Mutating a minibinder against DrrA

The target is the bacterial doxorubicin resistance ATP-binding protein DrrA.

Target sequence: MSIVEVKDLRKQYDPPKGVLAVDGVSFAIAEGEIFSLLGPNGAGKSTTISMLSCLLRPTGGDAVIDGHSIIRQPQAVKEIIGVVPQDVALYPDMSARENLLFWGRMYGLSGDGLKTRVDEVLELIALVDRQKDRIEKYSGGMKRRVNIGVALLHKPRVLYLDEPTVGIDPQSRRSILDGILALRDQGMTILYTTHYMAEAQELSDRIGIVDHGKMIALGTHEELVRIVGEQARVAARVDRDLDGMVARWRETPGVEQADLEGDEAILLTEDADEVLPRLFEAAAAAGSRITEINVSEPNLEMVFLHLTGRALRE

Starting binder sequence: QRVPEEHLLEFFYYNFSEEQYKKFKKKFEEMKKKGELTEEEKKFLELMKKMLERLEKMDKEYKKMQ

Predicted complex (target, then binder):
Amino acid sequence: MSIVEVKDLRKQYDPPKGVLAVDGVSFAIAEGEIFSLLGPNGAGKSTTISMLSCLLRPTGGDAVIDGHSIIRQPQAVKEIIGVVPQDVALYPDMSARENLLFWGRMYGLSGDGLKTRVDEVLELIALVDRQKDRIEKYSGGMKRRVNIGVALLHKPRVLYLDEPTVGIDPQSRRSILDGILALRDQGMTILYTTHYMAEAQELSDRIGIVDHGKMIALGTHEELVRIVGEQARVAARVDRDLDGMVARWRETPGVEQADLEGDEAILLTEDADEVLPRLFEAAAAAGSRITEINVSEPNLEMVFLHLTGRALRE
Amino acid sequence: QRVPEEHLLEFFYYNFSEEQYKKFKKKFEEMKKKGELTEEEKKFLELMKKMLERLEKMDKEYKKMQ
């Protein structure tokens, strides 16, 4: 049974000529499920979150959250969702406990009920032992966990997390992801947005891939990678002119697609054994040298490249 | 050390309904009328006041853009 149902959701800024930021997005989230929107920055992820939070009014379509329309019953929706925006929203000169008390009072909690809920939330985010330290002394990951805690104070049915690992040190990213998995294991329904394939793959029960405001693929990880079938992924590094090499390899026989991802070229091919010699030959002809090459099984980066012709950026 | 107020207001807009905002304003007015406040209540009241002033300013800007 779906607790979140999104149907043909649309947002055009300054219609009819303005940007169509979300162009008919549809998906559903089952109770207790982690659903991820995976896509590049600007693909419509934050605009979708804003509409599902009743912060932006859709220009078309609707969504129903636990039986409440974001258009007709925005107040009811707001009471059953918790939202963790991308930017940290905490008072840095206050402790985690003081921040939780402040926001708990904002939600209308008081007295012993407030204290009990704050204690429960501190357990959920694993910060009981550090609760009196000032937030400004916290790592980025710890600050994020306090913000997640704030969003849990009113006991939401669904939690939205908008790119919660962006700007977070690698060591702290693990603790954020573990915390999210723990919340799901306790029955929380979660909408997660990210542009990192590894996070979507690890966390998600189901994934929606978005690009240019459209849902271009939807399913489990297994269903999505099946889109590229038995294609191989080739990741290559060169000593010079990576952009030029990607362009040349894109035209190389047997290469289905090629694009940049960071400091590597990512290529899709039906037959790596046939294509690899051609990649080396093209590099030599261009005066470049392949310094590293890896061939691997299909992943969500390949799916995105296959569907759009572009690499999914980090 | 000031928090970027814009982030706090964004969090409020994402997470609070208009009815919750009205209840928050009502609680603020009731606390202002309370005789003796603890130091924690005084601090909370000051933060509530600042938040409400910024929300009112942004609401006026929002209405201008409509």
């Amino acid at each position: 049974m779906s607790i979140v149902e999104v149907k043909d959701l649309r947002k055009q800024y300054d219609p009819p000529k303005g940007v169509l930021a979300v162009d008919g997005v549809s998906f559903a989230i089952a109770e207790g499920e982690i659903f991820s929107l995976l896509g590049p920055n600007g693909a419509g992820k934050s605009t979708t979150i804003s509409m599902l939070s009743c912060l932006l009014r859709p220009t078309g379509g609707d969504a129903v959250i636990d039986g409440h329309s974001i258009i007709r019953q925005p107040q009811a929706v707001k009471e059953i969702i918790g939202v963790v925006p991308q930017d940290v929203a905490l008072y840095p000169d206050m402790s985690a406990r003081e921040n939780l008390l402040f926001w708990g009072r904002m939600y209308g909690l008081s007295g012993d009920g407030l204290k009990t809920r704050v204690d429960e939330v501190l357990e959920l985010i694993a910060l009981v032992d550090r609760q009196k330290d000032r937030i400004e002394k916290y790592s980025g990951g710890m600050k994020r966990r306090v913000n997640i805690g704030v969003a849990l104070l009113h006991k939401p049915r669904v939690l939205y997390l908008d790119e919660p690992t962006v700007g977070i040190d690698p060591q702290s990213r693990r603790s954020i992801l573990d915390g999210i998995l723990a919340l799901r294991d306790q029955g929380m329904t979660i909408l997660y947005t990210t542009h990192y394939m590894a996070e979507a793959q690890e966390l998600s029960d189901r994934i929606g891939i978005v690009d240019h405001g459209k849902m271009i693929a939807l399913g489990t990880h297994e269903e999505l990678v099946r889109i590229v079938g038995e294609q191989a992924r080739v990741a290559a590094r060169v000593d010079r002119d990576l952009d030029g090499m990607v362009a040349r390899w894109r035209e190389t026989p047997g290469v289905e697609q090629a694009d940049l991802e960071g400091d590597e070229a990512i290529l899709l091919t039906e037959d790596a054994d046939e294509v690899l010699p051609r990649l080396f030959e093209a590099a030599a002809a261009a005066g470049s040298r392949i310094t590293e090459i890896n061939v691997s099984e299909p992943n969500l980066e390949m799916v995105f490249l296959h569907l759009t012709g572009r690499a999914l950026r980090e | 050390q000031r928090v970027p107020e814009e982030h706090l207001l964004e969090f409020f807009y994402y997470n609070f309904s208009e009815e919750q905002y009205k209840k928050f304003k009502k609680k603020f007015e009731e606390m202002k009328k309370k005789g003796e406040l603890t130091e924690e209540e005084k601090k909370f009241l000051e933060l509530m006041k600042k938040m409400l002033e910024r929300l009112e300013k942004m609401d006026k800007e929002y209405k201008k853009m409509q």

Nothing here is measured: every structure and every effect on binding is a computed prediction.

We begin with V3I and F16L. The thing to know about this pair is that it is predicted to weaken the interaction greatly. In the starting binder, Val3 only grazes the target, while Phe16, in the loop after the first helix, rests against the target's Trp103, Met106 and Tyr107. Leucine may fill that aromatic patch poorly, but the mutant cannot be placed reliably, and the two effects cannot be separated. The start remains the working design.

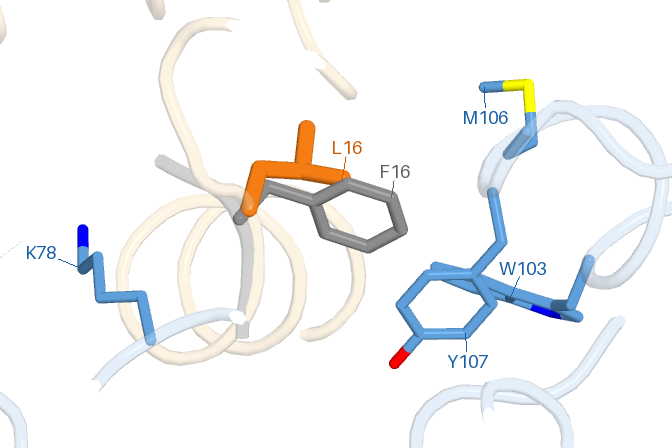
F16L near target Lys78, Trp103, Met106 and Tyr107, with the old side chain gray, the new one orange and target residues blue. Only one of the repeated predictions is pictured each time, with dashes for its possible hydrogen bonds; some don't hold up in repeat predictions, and the text doesn't count them.

The F11E, Q20F and K27L mutant is predicted to lose a great deal of affinity, and we set it aside. The binder's Gln20 and Lys27 hardly reach the target, but its Phe11 sits among target Pro85, Ala89, Trp103, Val150 and Ala151. Burying a charge in such oily surroundings is costly, which makes F11E the likeliest cause, though there is no dependable model of the complex to confirm it.

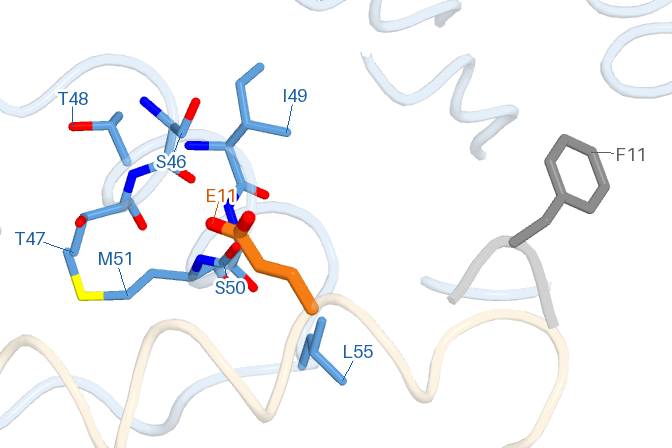
F11E laid onto the earlier design's pose, with target residues including Ser46, Ile49, Ser50 and Leu55.

Here we examine L55I. Predicted binding is essentially unaffected. The binder's position 55, in its third helix, makes no lasting contact with the target as either leucine or isoleucine, so the interface probably does not feel the swap. We keep leucine.

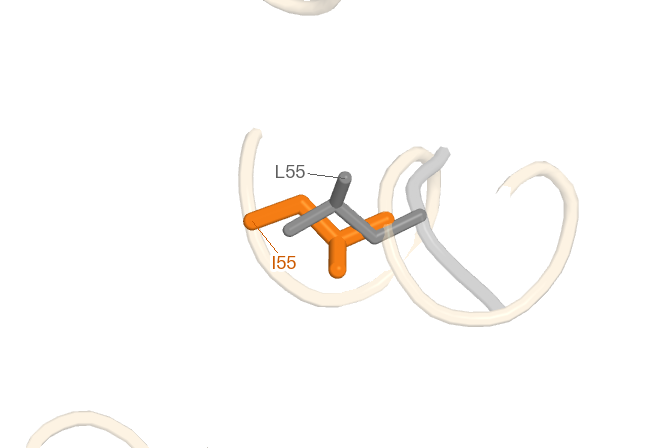
L55I, with no target residue close enough to be drawn.

With E10Y and N15L, the binder's modelled hold on the target is much weaker. Binder Glu10 lies near the target's Asp87, so removing its negative charge might seem helpful. But binder Asn15 hydrogen-bonds to the backbone of target Val83, which a leucine side chain cannot do. That loss may be the trouble, although the mutant's placement is too uncertain to tell. Neither mutation is kept.

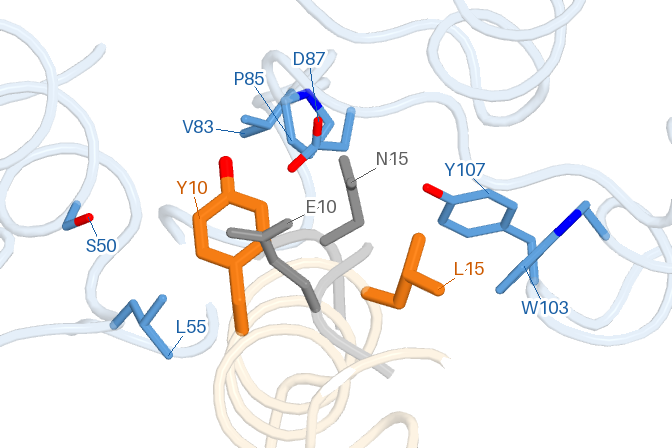
N15L and E10Y laid onto the earlier design's pose, with target residues including Val83, Pro85 and Asp87.

Under L8K, E10D and E19M, computed binding is severely impaired, and the working design stands. Binder Leu8 nestles against target Ala89, Leu90 and Tyr91, a largely nonpolar stretch that plausibly resists lysine. Aspartate at 10 retains the charge facing target Asp87, and methionine replaces a glutamate that touches target Gln75. No convincing complex emerges, so Lys8 is only a suspect.

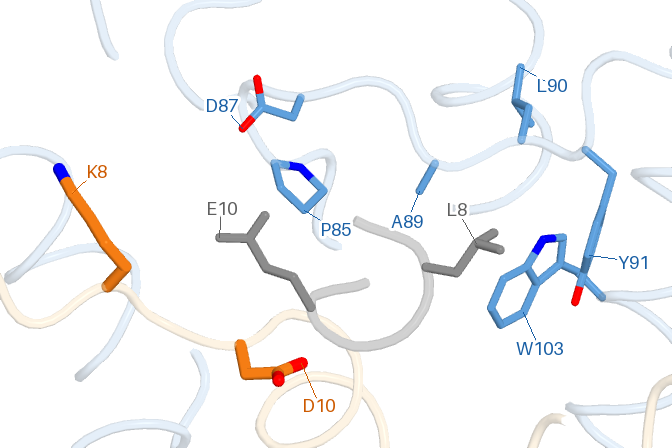
L8K and E10D laid onto the earlier design's pose, near target Asp87, Ala89, Leu90 and Tyr91.

Set against the working design, the N15G and E19Y mutant is predicted to be a far weaker binder. Glycine removes the side chain that meets target Val83 and may also loosen the end of the binder's first helix, while tyrosine brings bulk toward target Gln75. Either could contribute, and the model cannot settle on how this mutant docks. We drop both.

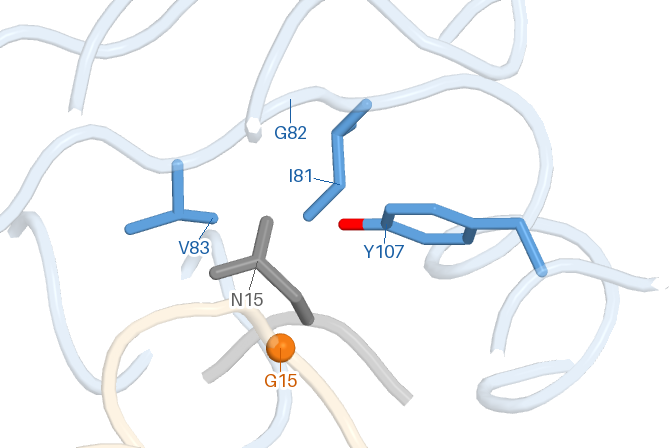
N15G beside target Ile81, Gly82, Val83 and Tyr107.

Now take Y14N, which is predicted to weaken the interaction. Binder Tyr14 hydrogen-bonds to target Ser50 and spreads across Ser50, Ser53, Leu55, Val83 and Pro85, while its backbone bonds to Lys78. Asparagine finds a hydrogen bond to Ser53, but of that broad packing it retains only Val83. The binder's Ser17 and Glu18 pick up bonds to target Glu79 and Gln75, yet these apparently cannot make up for the missing ring. Tyrosine stays.

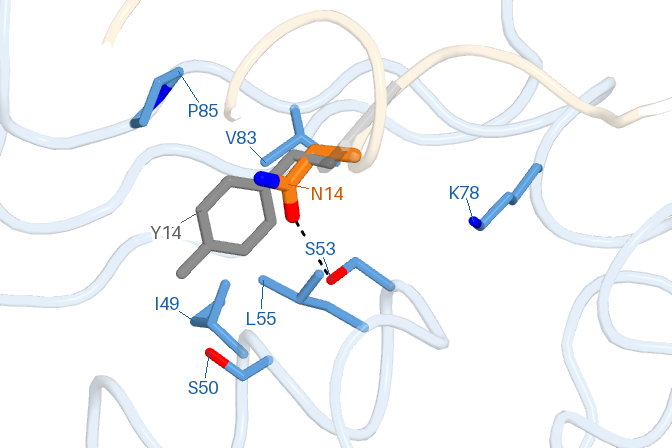
Y14N with target residues including Ser50, Ser53, Leu55, Val83 and Pro85.

The L8Y, S17Y and E19G mutant loses much of its predicted affinity. Tyrosine might crowd the space Leu8 occupies against target Ala89, Leu90 and Tyr91, or the spot where the small Ser17 meets target Gln75 and Lys78. Glycine could also unsettle the start of the binder's second helix. Without a trustworthy arrangement these remain guesses, and none of the mutations goes forward.

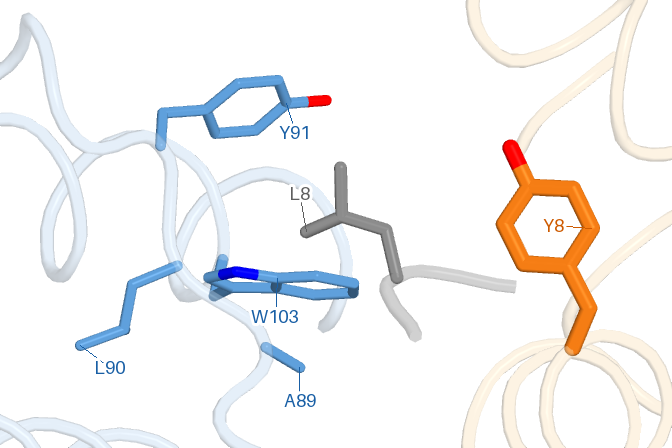
L8Y laid onto the earlier design's pose, beside target Ala89, Leu90, Tyr91 and Trp103.

Next we examine N15Q and F16W. Modelled binding is sharply diminished, so we discard them. Both preserve the chemistry but enlarge the side chain: a longer amide facing target Val83, and a bigger ring facing Trp103, Met106 and Tyr107. The mutant has no well-defined position on the target. Taken with the earlier substitutions at 15 and 16, this suggests a need for exact fit, though neither position has been changed alone.

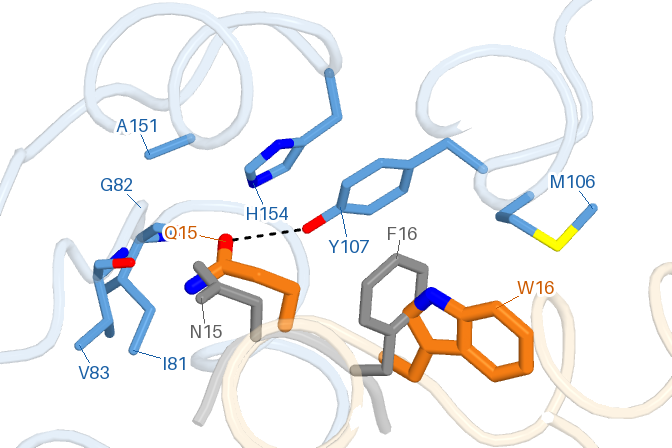
N15Q and F16W with target residues including Val83, Met106 and Tyr107.

With P4L and L9A, the binder's predicted hold is stronger. Pro4, early in the binder's first helix, has no persistent target contact, whereas leucine there reaches target Pro92. Position 9 stays clear of the target either way. The added nonpolar contact is a reasonable explanation, but the mutations arrive together and share the credit. This becomes the working design.

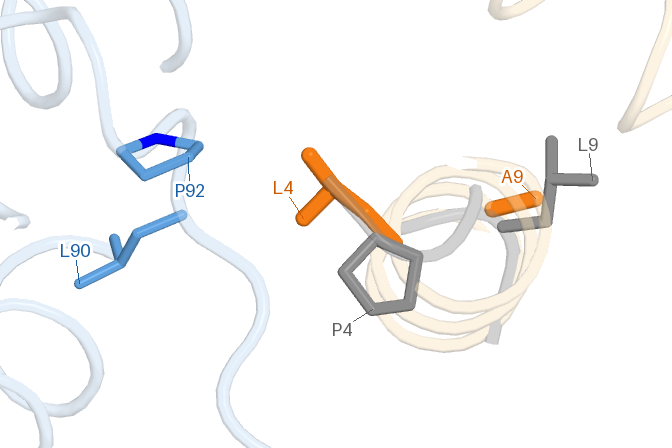
P4L and L9A, with target Leu90 and Pro92.

Under S17T, L47K and R54L, predicted binding is improved. In the binder's third helix, Lys47 retains leucine's contacts with target Tyr91, Met94 and Phe102 and adds a salt bridge to Asp93. Lysine suits such a site, with a greasy stem and a charged tip. Thr17 keeps target Gln75 but lets go of Lys78, and position 54 remains off the interface.

Elsewhere, binder Met65 gains a backbone hydrogen bond with target Arg57, while binder Tyr13 leaves target Leu55 and Tyr14 loses its backbone bond to Lys78. The salt bridge is an appealing explanation, but it is not tested alone. All three mutations join the working design.

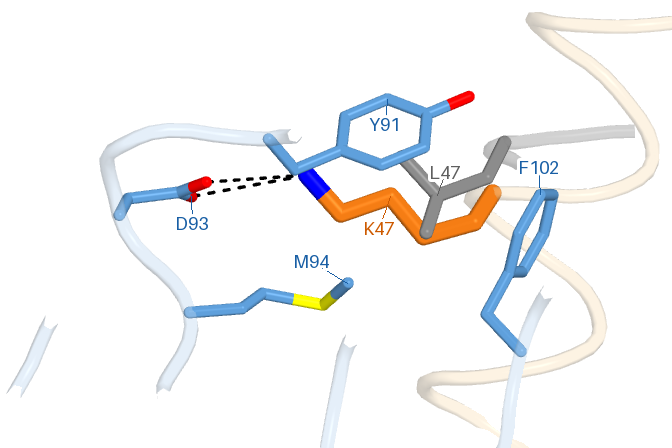
L47K with target Tyr91, Asp93, Met94 and Phe102.

Compared with that design, the E18R mutant is expected to be a weaker binder. Glu18, at the start of the binder's second helix, bonds through its backbone to target Gln75, which arginine merely brushes. Also gone are binder His7's hydrogen bond to the backbone of target Val88, Glu40's salt bridge to target Arg105, and Met65's bond to Arg57. Such scattered losses suggest that the binder shifts, though the contacts do not say why. We retain glutamate.

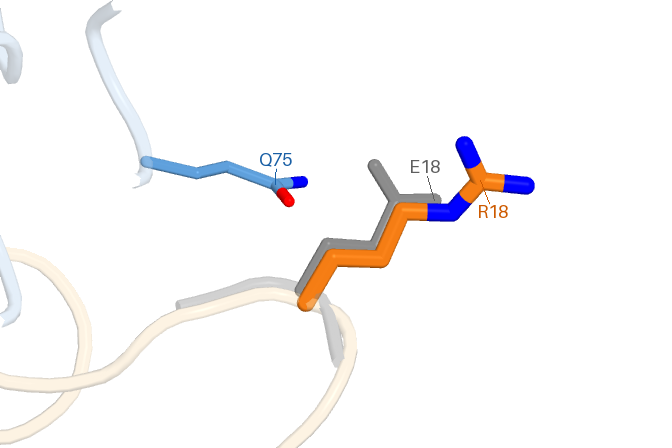
E18R beside target Gln75.

As for F11M, it leaves the predicted interaction about where it was. Methionine keeps the ring's contacts with target Pro85, Ala89, Trp103 and Val150, though not Ala151. Binder Glu10 and Phe24 now touch target Pro85 and Phe102 respectively, and the Glu40 salt bridge is lost. The pocket seems to want nonpolar bulk, aromatic or not, which fits our suspicion about glutamate here. Phe11 stays in the working design.

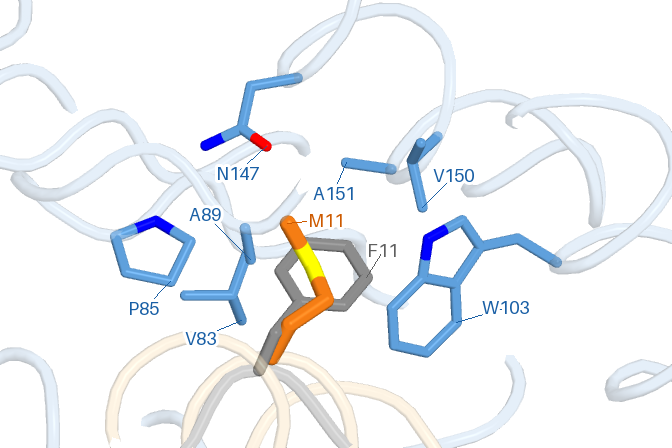
F11M among target residues including Pro85, Ala89, Trp103, Val150 and Ala151.

The K27L mutant gains predicted affinity. Lys27, in the binder's second helix, only skims target Arg105 and Leu109, whereas leucine settles against Arg105. It probably helps to remove a positive charge beside arginine and offer a nonpolar surface to its long stem. Binder Tyr14, Gln20 and Phe24 also gain contacts with target Ile49, Tyr107 and Phe102 respectively, although the Glu40 salt bridge goes. We carry K27L forward, and its earlier appearance with F11E and Q20F shows how companions can mask a useful mutation.

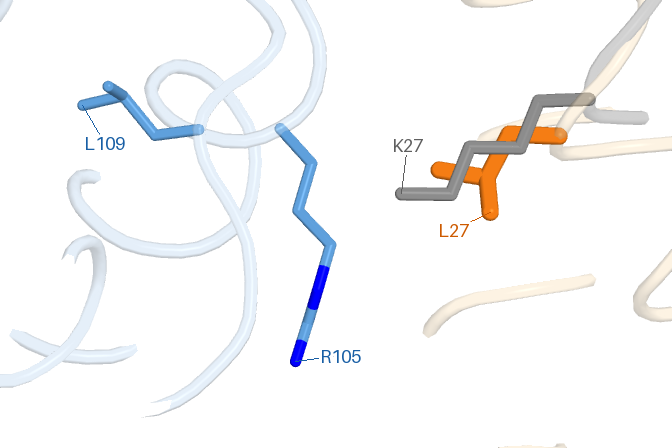
K27L beside target Arg105 and Leu109.

Here we examine F44L. Computed binding is about the same. In the binder's third helix, leucine leans on target Phe102 and Arg105 just as phenylalanine does, so the ring seems dispensable. With nothing gained, we keep Phe44.

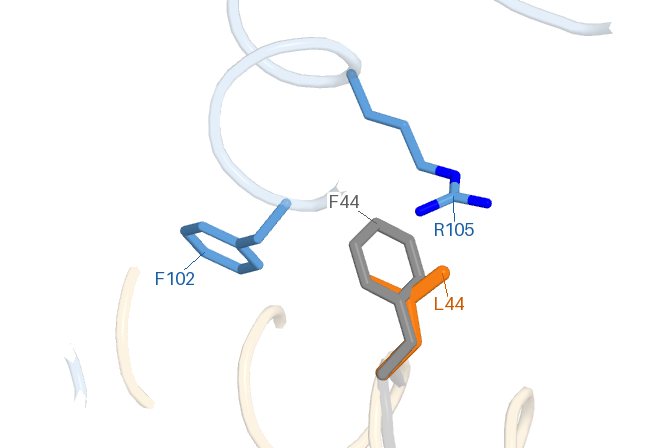
F44L with target Phe102 and Arg105.

The best design overall therefore carries P4L, L9A, S17T, K27L, L47K and R54L. It is predicted to bind far better than the start, and its interface is modelled with confidence.

Final binder sequence: QRVLEEHLAEFFYYNFTEEQYKKFKKLFEEMKKKGELTEEEKKFLEKMKKMLELLEKMDKEYKKMQ

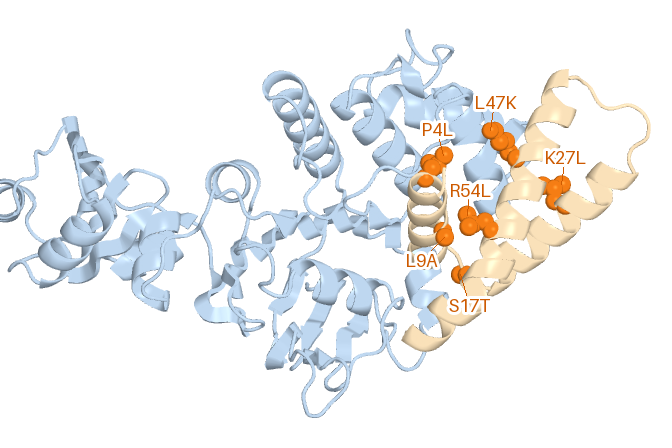
The whole final complex, with the target pale blue, the binder pale orange and side chains that differ from the start as orange spheres.

So what does DrrA want? The predictions favor a largely nonpolar core from the binder's first helix and the following loop: leucine at 8, phenylalanine or methionine at 11, tyrosine at 14, asparagine at 15 to bond with the target's Val83 backbone, and phenylalanine at 16. The evidence is direct for 11 and 14, while for 8, 15 and 16 it comes from combined mutations.

Around that core, they favor leucine at binder position 27 against target Arg105 and accept leucine or phenylalanine at 44. Leucine at 4 reaching target Pro92 and lysine at 47 reaching target Asp93 both belong to favored combinations. They argue against shrinking the binder's Tyr14 or putting arginine at 18 and, more tentatively, against placing charges at 8 or 11 or resizing the side chains at 15 and 16.